# Refining a nanobody against the quinol monooxygenase YgiN

The surface in question lies on the quinol monooxygenase YgiN from Pseudonocardia endophytica, where a helical stretch runs into a strand and a short loop. It mixes charged, polar and hydrophobic side chains.

Target sequence: MVARYRTAPADADDVARLLVDYAPQVRDEPGCVSFVAARSPDDPASFVLLEHYRDQSAFDQHVNSEHYAAVARDKIRPLLTERAVEFYDTVE

Starting nanobody: QVQLVESGGGLVQAGGSLRLSCAASGSTSSIYENGWYRQAPGKERELVAAINVGGGSTYYADSVKGRFTISRDNAKNTVYLQMNSLKPEDTAVYYCAAESRRYGRDYWGQGTQVTVSS

Computed backbone of the complex, before any changes:
């Protein structure tokens, strides 16, 4: 899964801080293979998230987690002006 | 693909109530979350309420807490927004949104106008 975030410039540092808090909680999920949040050096209000879950059941557990609701949905998403998500299957 | 159709908007006096509906069709089994957004003239679109399909957990913006209730009928693939104690500040176009794990993007309805007169 690839997620692209944009914020208002005033909110960008807050979103970066929230992602720093959030990432370890996602990585602790049994079904999380990897989670990387990156911020554009040329546009500090632009972020990309590279997320890998073992299967669809693992992704369902992720979106049903308390930390997804408490941080990603309830704190980060209200600060985003743009959000795009794309799903990919691994080639193997 | 997912198609979303909002209904239930209209003109209402301050203190009144409206119930918005959003019917989903197409590949709806992959939807994992629904949301209601609103956009007032000259403002950016804001998240008003969200509901997780699997666990049913909800989010509300502070400006609507205690007044608005999001709910979902899983059998009908329909999400609702019950809006009580409406204020003129709630005047906006309300958009239904869905997140799908199959198609990798947010899906949006066309919007329904809600106008709250003082």
């Amino acid at each position: 899964m690839v997620a692209r975030y944009r914020t208002a410039p005033a909110d960008a540092d807050d979103v970066a801080r929230l992602l720093v808090d959030y990432a370890p909680q996602v990585r602790d999920e049994p079904g999380c293979v990897s989670f990387v949040a990156a911020r554009s050096p040329d546009d500090p209000a632009s972020f990309v998230l590279l997320e890998h879950y073992r299967d669809q059941s693992a992704f369902d557990q992720h979106v049903n987690s308390e930390h997804y609701a408490a941080v990603a949905r309830d704190k980060i998403r209200p600060l985003l002006t743009e959000r795009a998500v794309e799903f990919y299957d691994t080639v193997e | 693909q997912v198609q979303l159709v909002e209904s239930g908007g209209g003109l209402v006096q301050a203190g009144g109530s409206l119930r918005l509906s959003c019917a989903a069709s197409g590949s709806t089994s992959s939807i994992y979350e629904n949301g209601w957004y609103r956009q007032a003239p000259g403002k950016e679109r804001e998240l008003v309420a969200a509901i997780n399909v699997g666990g049913g957990s909800t989010y509300y913006a502070d400006s609507v807490k205690g007044r608005f209730t999001i709910s979902r009928d899983n059998a009908k693939n329909t999400v609702y927004l019950q809006m009580n104690s409406l204020k003129p500040e709630d005047t906006a176009v309300y958009y239904c949104a869905a997140e799908s794990r199959r198609y990798g993007r947010d899906y949006w309805g066309q919007g329904t106008q809600v106008t709250v007169s003082s």

Residues are numbered sequentially along each chain, not by an antibody scheme. All structures and outcomes here are a model's predictions, unverified by experiment.

Each trial makes substitutions in the working design, the best nanobody so far. The model cannot place the starting nanobody on the target with confidence, so it has no dependable contacts.

## The three binding loops

Trial 1 combines E33A in CDR1 with S57D and T58S in CDR2. The prediction places this variant below the working design. It moves a negative charge from one loop to another, but neither version has a reliable pose to explain the result.

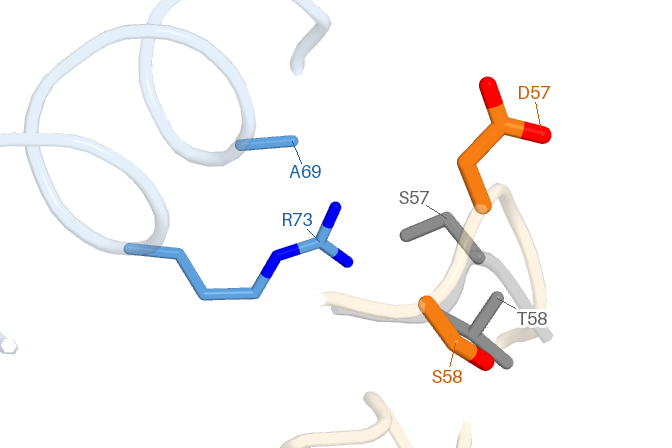
S57D and T58S near the target's Ala69 and Arg73, with old side chains in gray, new ones in orange and target residues in blue. The close-ups each come from a single predicted structure, whose polar contacts are dashed; some don't hold up in repeat predictions, and the text doesn't count them.

Trial 2 brings in Y32M and E33M in CDR1 and G55T in CDR2. The variant is predicted to underperform the working design. Two flexible, hydrophobic methionines replace a ring and an acid, and the placement stays uncertain.

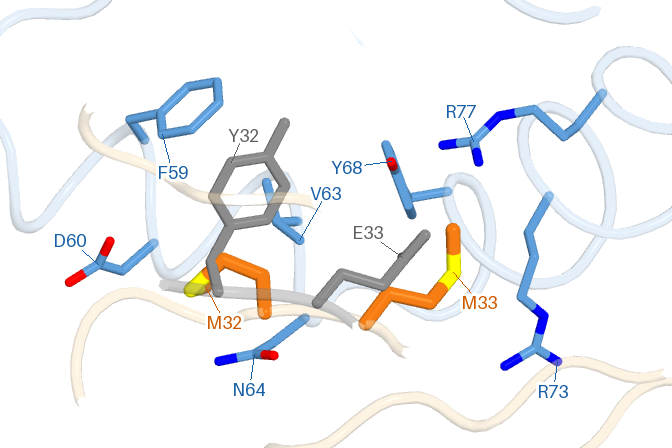
Y32M and E33M with target residues including Val63, Tyr68 and Arg77.

Trial 3 makes Y59K in CDR2 with E99K and D106N in CDR3. Once they are introduced, the modelled interaction weakens. All three make the nanobody more positive, which might suit an arginine-bearing surface poorly, though no dependable pose supports that reading.

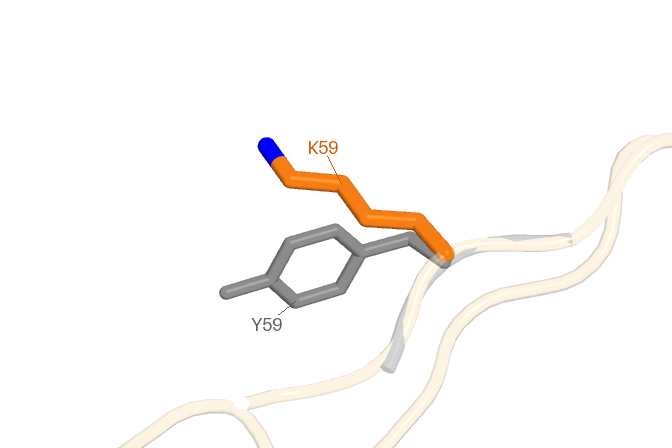
Y59K, with the old binder laid onto the new pose and no target residue close enough to draw.

Trial 4 tests E33D alone. Per the model, binding moves downward. The acid keeps its charge and loses one methylene group, but there are no trustworthy contacts to compare.

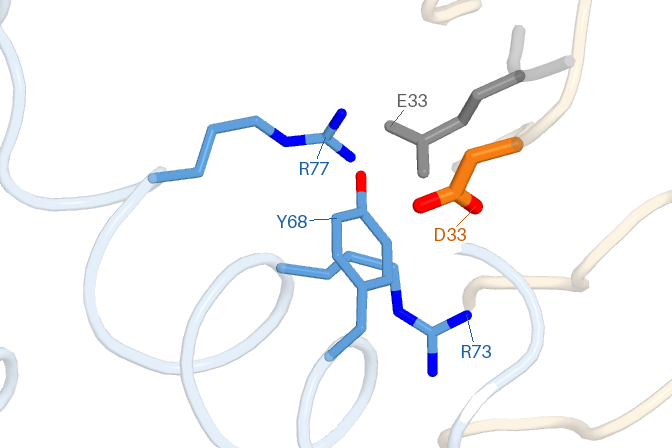
E33D with the target's Tyr68, Arg73 and Arg77.

Trial 5 joins Y32D with S57L and Y59L. This variant is expected to bind less strongly than the working design. Two aromatic rings go at once, and without a settled pose their effects remain unexplained.

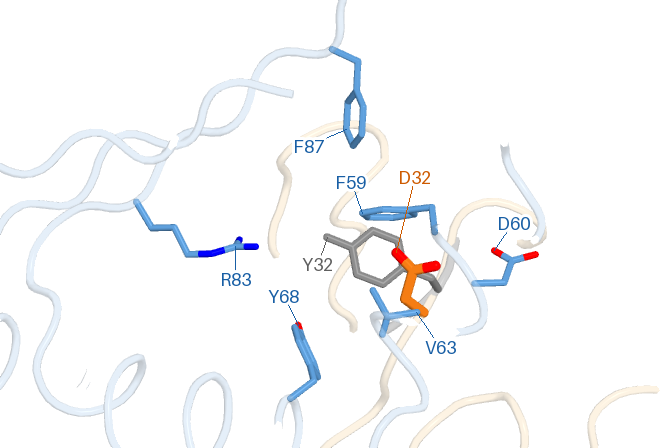
Y32D with target residues including Phe59, Val63 and Tyr68.

Trial 6 tries E33T. Versus the working design, the variant is predicted to be the weaker binder. A short, neutral side chain here leaves the pose unresolved, and the starting sequence remains the working design.

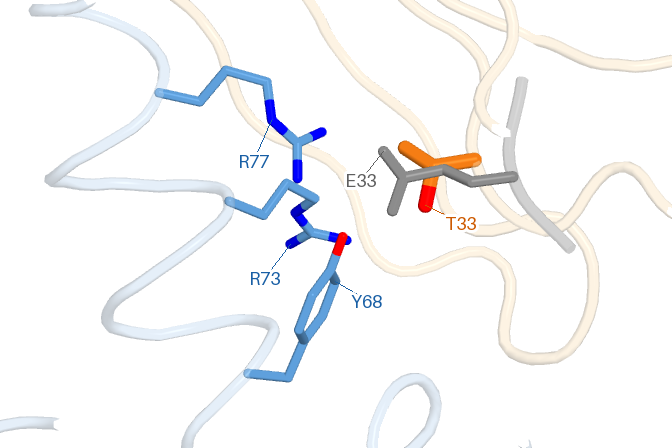
E33T with the target's Tyr68, Arg73 and Arg77.

Trial 7 makes E99L in CDR3. The prediction places it above the working design. A credible pose now appears, with the binder's Leu99 resting against the target's Arg83. Arginine has a hydrocarbon stem beneath its charged tip, which a leucine can cover. Leucine may also be easier to bury than glutamate, which must shed tightly held water. E99L is carried forward.

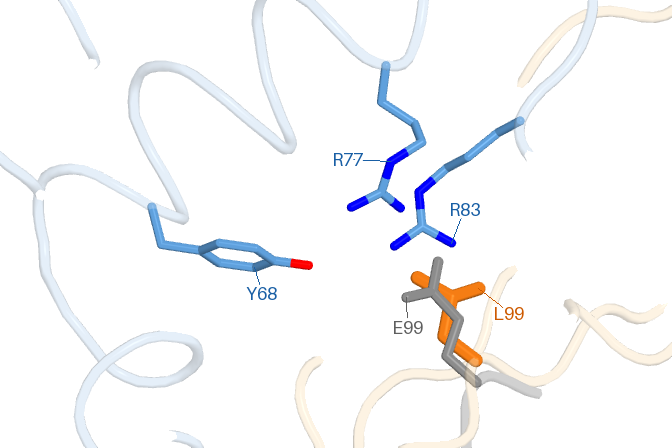
E99L with the target's Tyr68, Arg77 and Arg83.

## Around the target's arginines and Phe87

Trial 8 alters CDR3 with L99S, R102K and G104I. The variant is predicted to underperform the working design by a wide margin. Beforehand, the binder's Leu99 lies against the target's Arg83, while its Arg102 and Gly104 only graze the target around Phe87. Afterwards the pose is unreliable. Losing the leucine is a plausible cause, but the other two substitutions cannot be excluded.

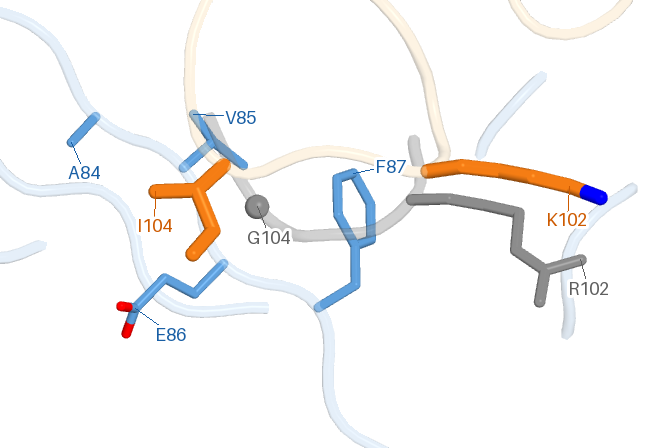
G104I and R102K with the target's Ala84, Val85, Glu86 and Phe87.

Trial 9 returns to E33D, now alongside Leu99. Once it is introduced, the modelled interaction weakens sharply. The binder's Glu33 hydrogen-bonds to the target's Tyr68, lies against Arg73 and forms a salt bridge with Arg77. With aspartate, the model no longer settles on a pose. In this background, the shorter acid probably cannot serve all three partners.

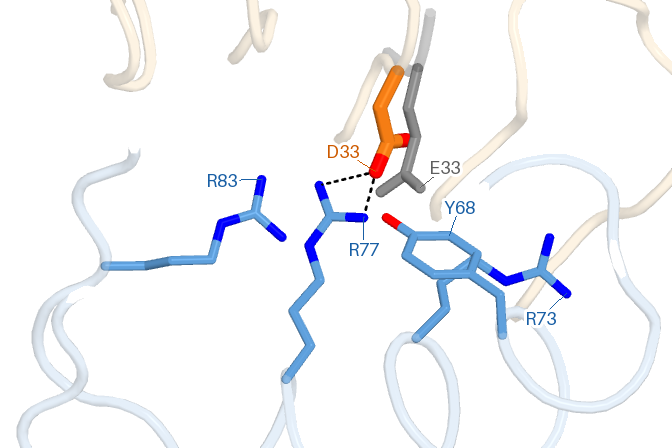
E33D with the target's Tyr68, Arg73, Arg77 and Arg83.

Trial 10 tests G104Y. Per the model, binding moves downward. The binder's Gly104 brushes the target's Val85, Glu86 and Phe87, and tyrosine leaves the pose uncertain. A light contact need not mean spare room: the ring may crowd the target, or the loop may need glycine's flexible backbone.

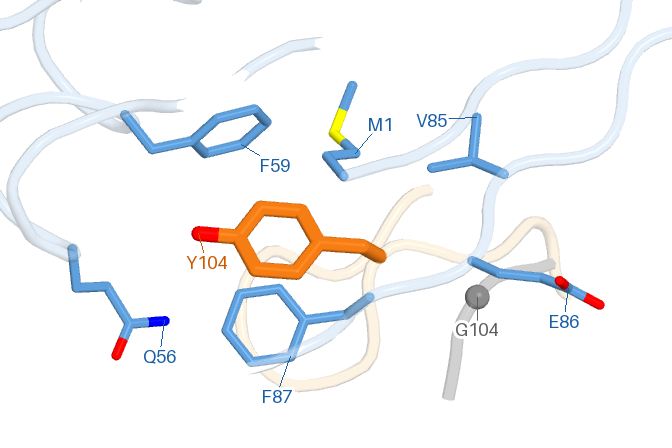
G104Y with target residues including Val85, Glu86 and Phe87.

Trial 11 makes N52I in CDR2. The variant is expected to bind far less strongly than the working design. The binder's Asn52 hydrogen-bonds to the target's Arg73 and to the backbone of Val63. Isoleucine is similar in size but its side chain can make neither bond, which likely explains why the pose dissolves.

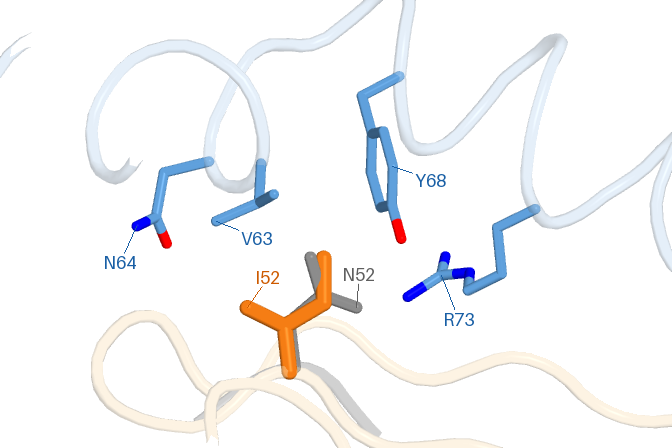
N52I with the target's Val63, Asn64, Tyr68 and Arg73.

Trial 12 tries D106G in CDR3. Versus the working design, it is predicted to be much the weaker binder. The binder's Asp106 forms a salt bridge with the target's Arg83. Glycine removes the charge and loosens the backbone, and no dependable pose survives. This single substitution suggests that the charge pair helps anchor the loop.

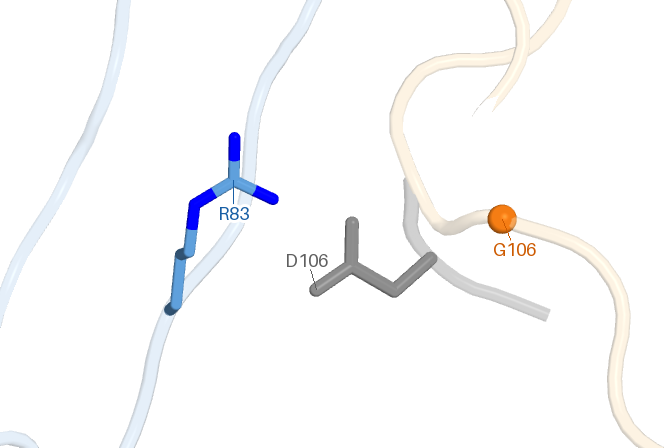
D106G with the target's Arg83.

Trial 13 combines Y32I, R102F and D106W. The prediction places the variant far below the working design. The binder's Tyr32 lies against the target's Phe59 and Val63 and hydrogen-bonds to Arg83, while the binder's Arg102 contributes little contact. The new pose is unreliable. Losing Asp106 could be enough, given trial 12, though removing the ring may add to the cost. The working design still carries only E99L.

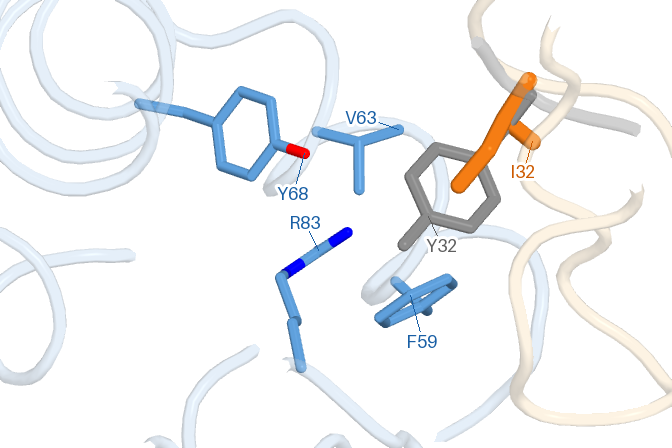
Y32I with the target's Phe59, Val63, Tyr68 and Arg83.

## The helical face and the strand beside it

Trial 14 makes Y32F, T58S and R101S, one in each loop. The variant is predicted to outperform the working design. Lacking a hydroxyl, the binder's Phe32 gives up the hydrogen bond to the target's Arg83 and shifts from Phe59 and Val63 to Val63 and Tyr68, a hydrophobic patch suited to a plain ring. The binder's Arg101 had rested on the target's Gln56 and Phe59 and paired with Asp60. Ser101 loses that salt bridge, keeps Phe59, and hydrogen-bonds to Gln56 through both backbone and side chain.

Meanwhile the binder's Ser58 only skims the target's Arg73, where threonine made a backbone hydrogen bond. A bond from the binder's Ser57 to Arg73 also goes, as does Leu99's contact with Arg83. Closer fitting at the helices may outweigh these losses, but this trial cannot apportion the credit. All three substitutions are carried forward.

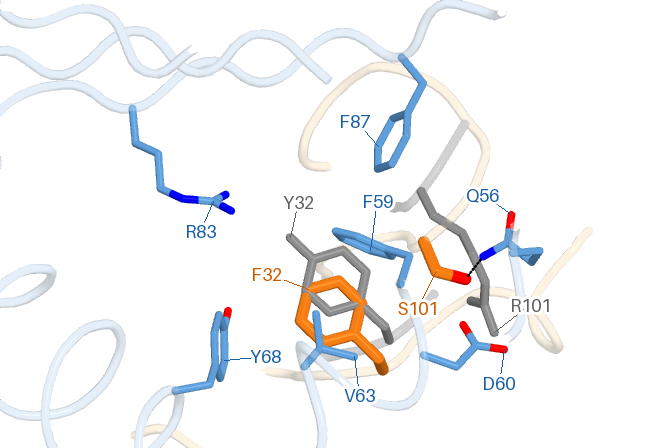
R101S and Y32F with target residues including Gln56, Phe59, Asp60, Val63 and Tyr68.

Trial 15 reverses one of them with S58T. Once it is introduced, the modelled interaction weakens. The binder's Thr58 regains its backbone hydrogen bond to the target's Arg73, and Ser57 bonds to that arginine again, but the binder's Glu33 loses its bond to the target's Tyr68. Threonine's extra methyl may nudge the fit unfavorably. More hydrogen bonds do not guarantee a better prediction, and serine stays.

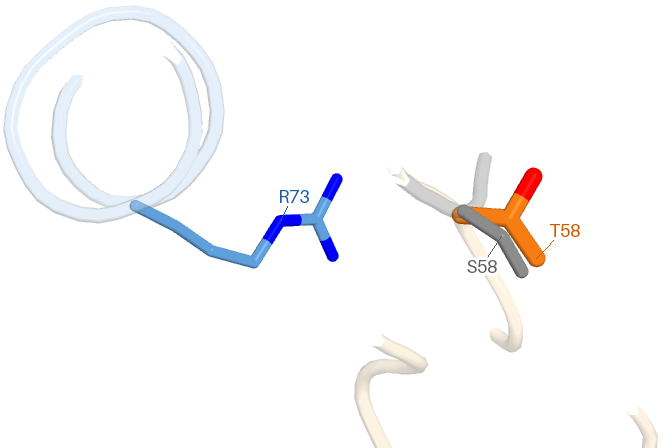
S58T with the target's Arg73.

Trial 16 joins E33D with G54K and G55L in CDR2. Per the model, binding moves steeply upward. The binder's Gly54 hardly reaches the target's Asn64, and Gly55 has no steady contact. Lys54 and Leu55 both settle against Asn64, giving the loop tip surface to bury. The binder's Asp33 keeps the salt bridge to the target's Arg77 but lets go of Tyr68 and Arg73.

Neighboring contacts rearrange too. The binder's Asn52 exchanges its hydrogen bond to the target's Arg73 for one to Asn64, while Ser57 and the backbone of Ser58 now bond to Arg73. The binder's Ser101 loses its side-chain bond to the target's Gln56. Since E33D alone fared worse twice, the new CDR2 contacts are the likelier source of the gain, although no variant isolates them. All three substitutions are carried forward.

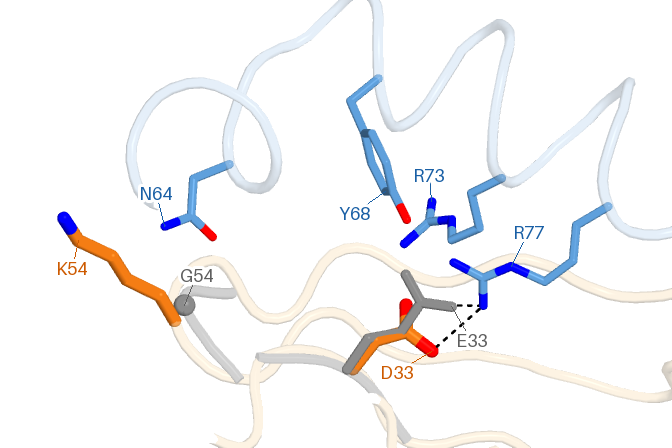
E33D and G54K with the target's Asn64, Tyr68, Arg73 and Arg77.

Trial 17 makes S57G, Y103W and G104F. The variant is expected to bind far less strongly than the working design. The binder's Gly57 keeps a backbone hydrogen bond to the target's Arg73, but the serine hydroxyl's bond disappears, along with the backbone bond from Ser58. The binder's Trp103, like the tyrosine before it, only brushes the target's Phe87. Its Phe104 grazes the target's Val85 and Phe87 and loses touch with Glu86. The variant apparently trades polar contacts for bulk that finds little to rest on, and it is dropped.

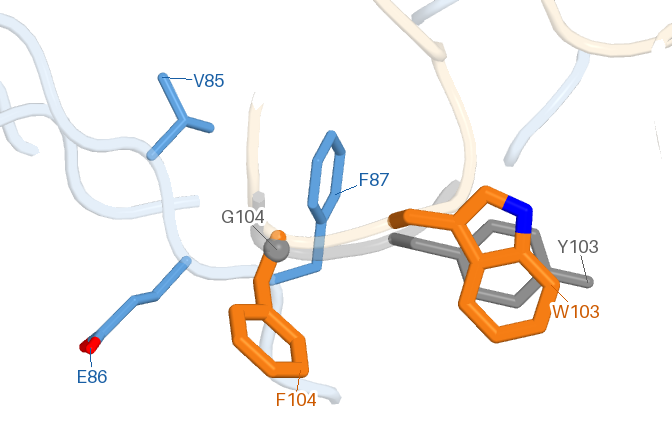
G104F and Y103W with the target's Val85, Glu86 and Phe87.

## The resulting nanobody

The best design overall comes from trial 16 and carries Y32F, E33D, G54K, G55L, T58S, E99L and R101S. It has a confidently modelled interface and is predicted to bind far better than the start.

Final sequence: QVQLVESGGGLVQAGGSLRLSCAASGSTSSIFDNGWYRQAPGKERELVAAINVKLGSSYYADSVKGRFTISRDNAKNTVYLQMNSLKPEDTAVYYCAALSSRYGRDYWGQGTQVTVSS

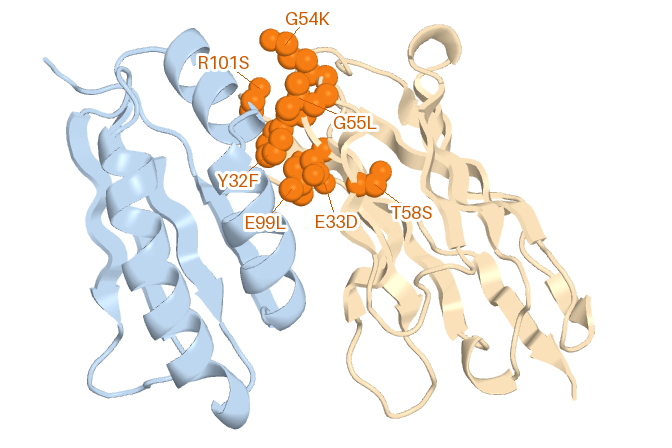
The final complex, with the target in pale blue, the binder in pale orange and side chains that differ from the start as orange spheres.

## What this target wants

The predictions favor a binder that engages three target arginines. Arg83 takes a salt bridge from the binder's Asp106 and hydrophobic cover from Leu99, a contact present again in the final model. Arg77 pairs with an acid at binder position 33 and touches framework Leu47. Arg73 takes hydrogen bonds from the binder's Ser57 and the backbone of Ser58, with Ala50 and Tyr59 lying against it. That tyrosine also covers the target's Asp74 and Pro78.

Further along the helical face, the favored design sets a ring, Phe32, against the target's Val63 and Tyr68. It surrounds the target's Asn64 with a hydrogen-bonding Asn52 and the longer side chains of Lys54 and Leu55. Its small, polar Ser101 meets the target's Gln56, Phe59 and Asp60, with the binder's Arg102 also against Gln56. Several of these residues arrived in groups, so they are best supported in combination.

The predictions disfavor removing the acid at binder position 106, making position 52 hydrophobic, or shortening the acid at 33 without accompanying changes. They also argue against bulk at binder position 104, beside the target's Val85 to Phe87, where every variant that replaced glycine fared worse.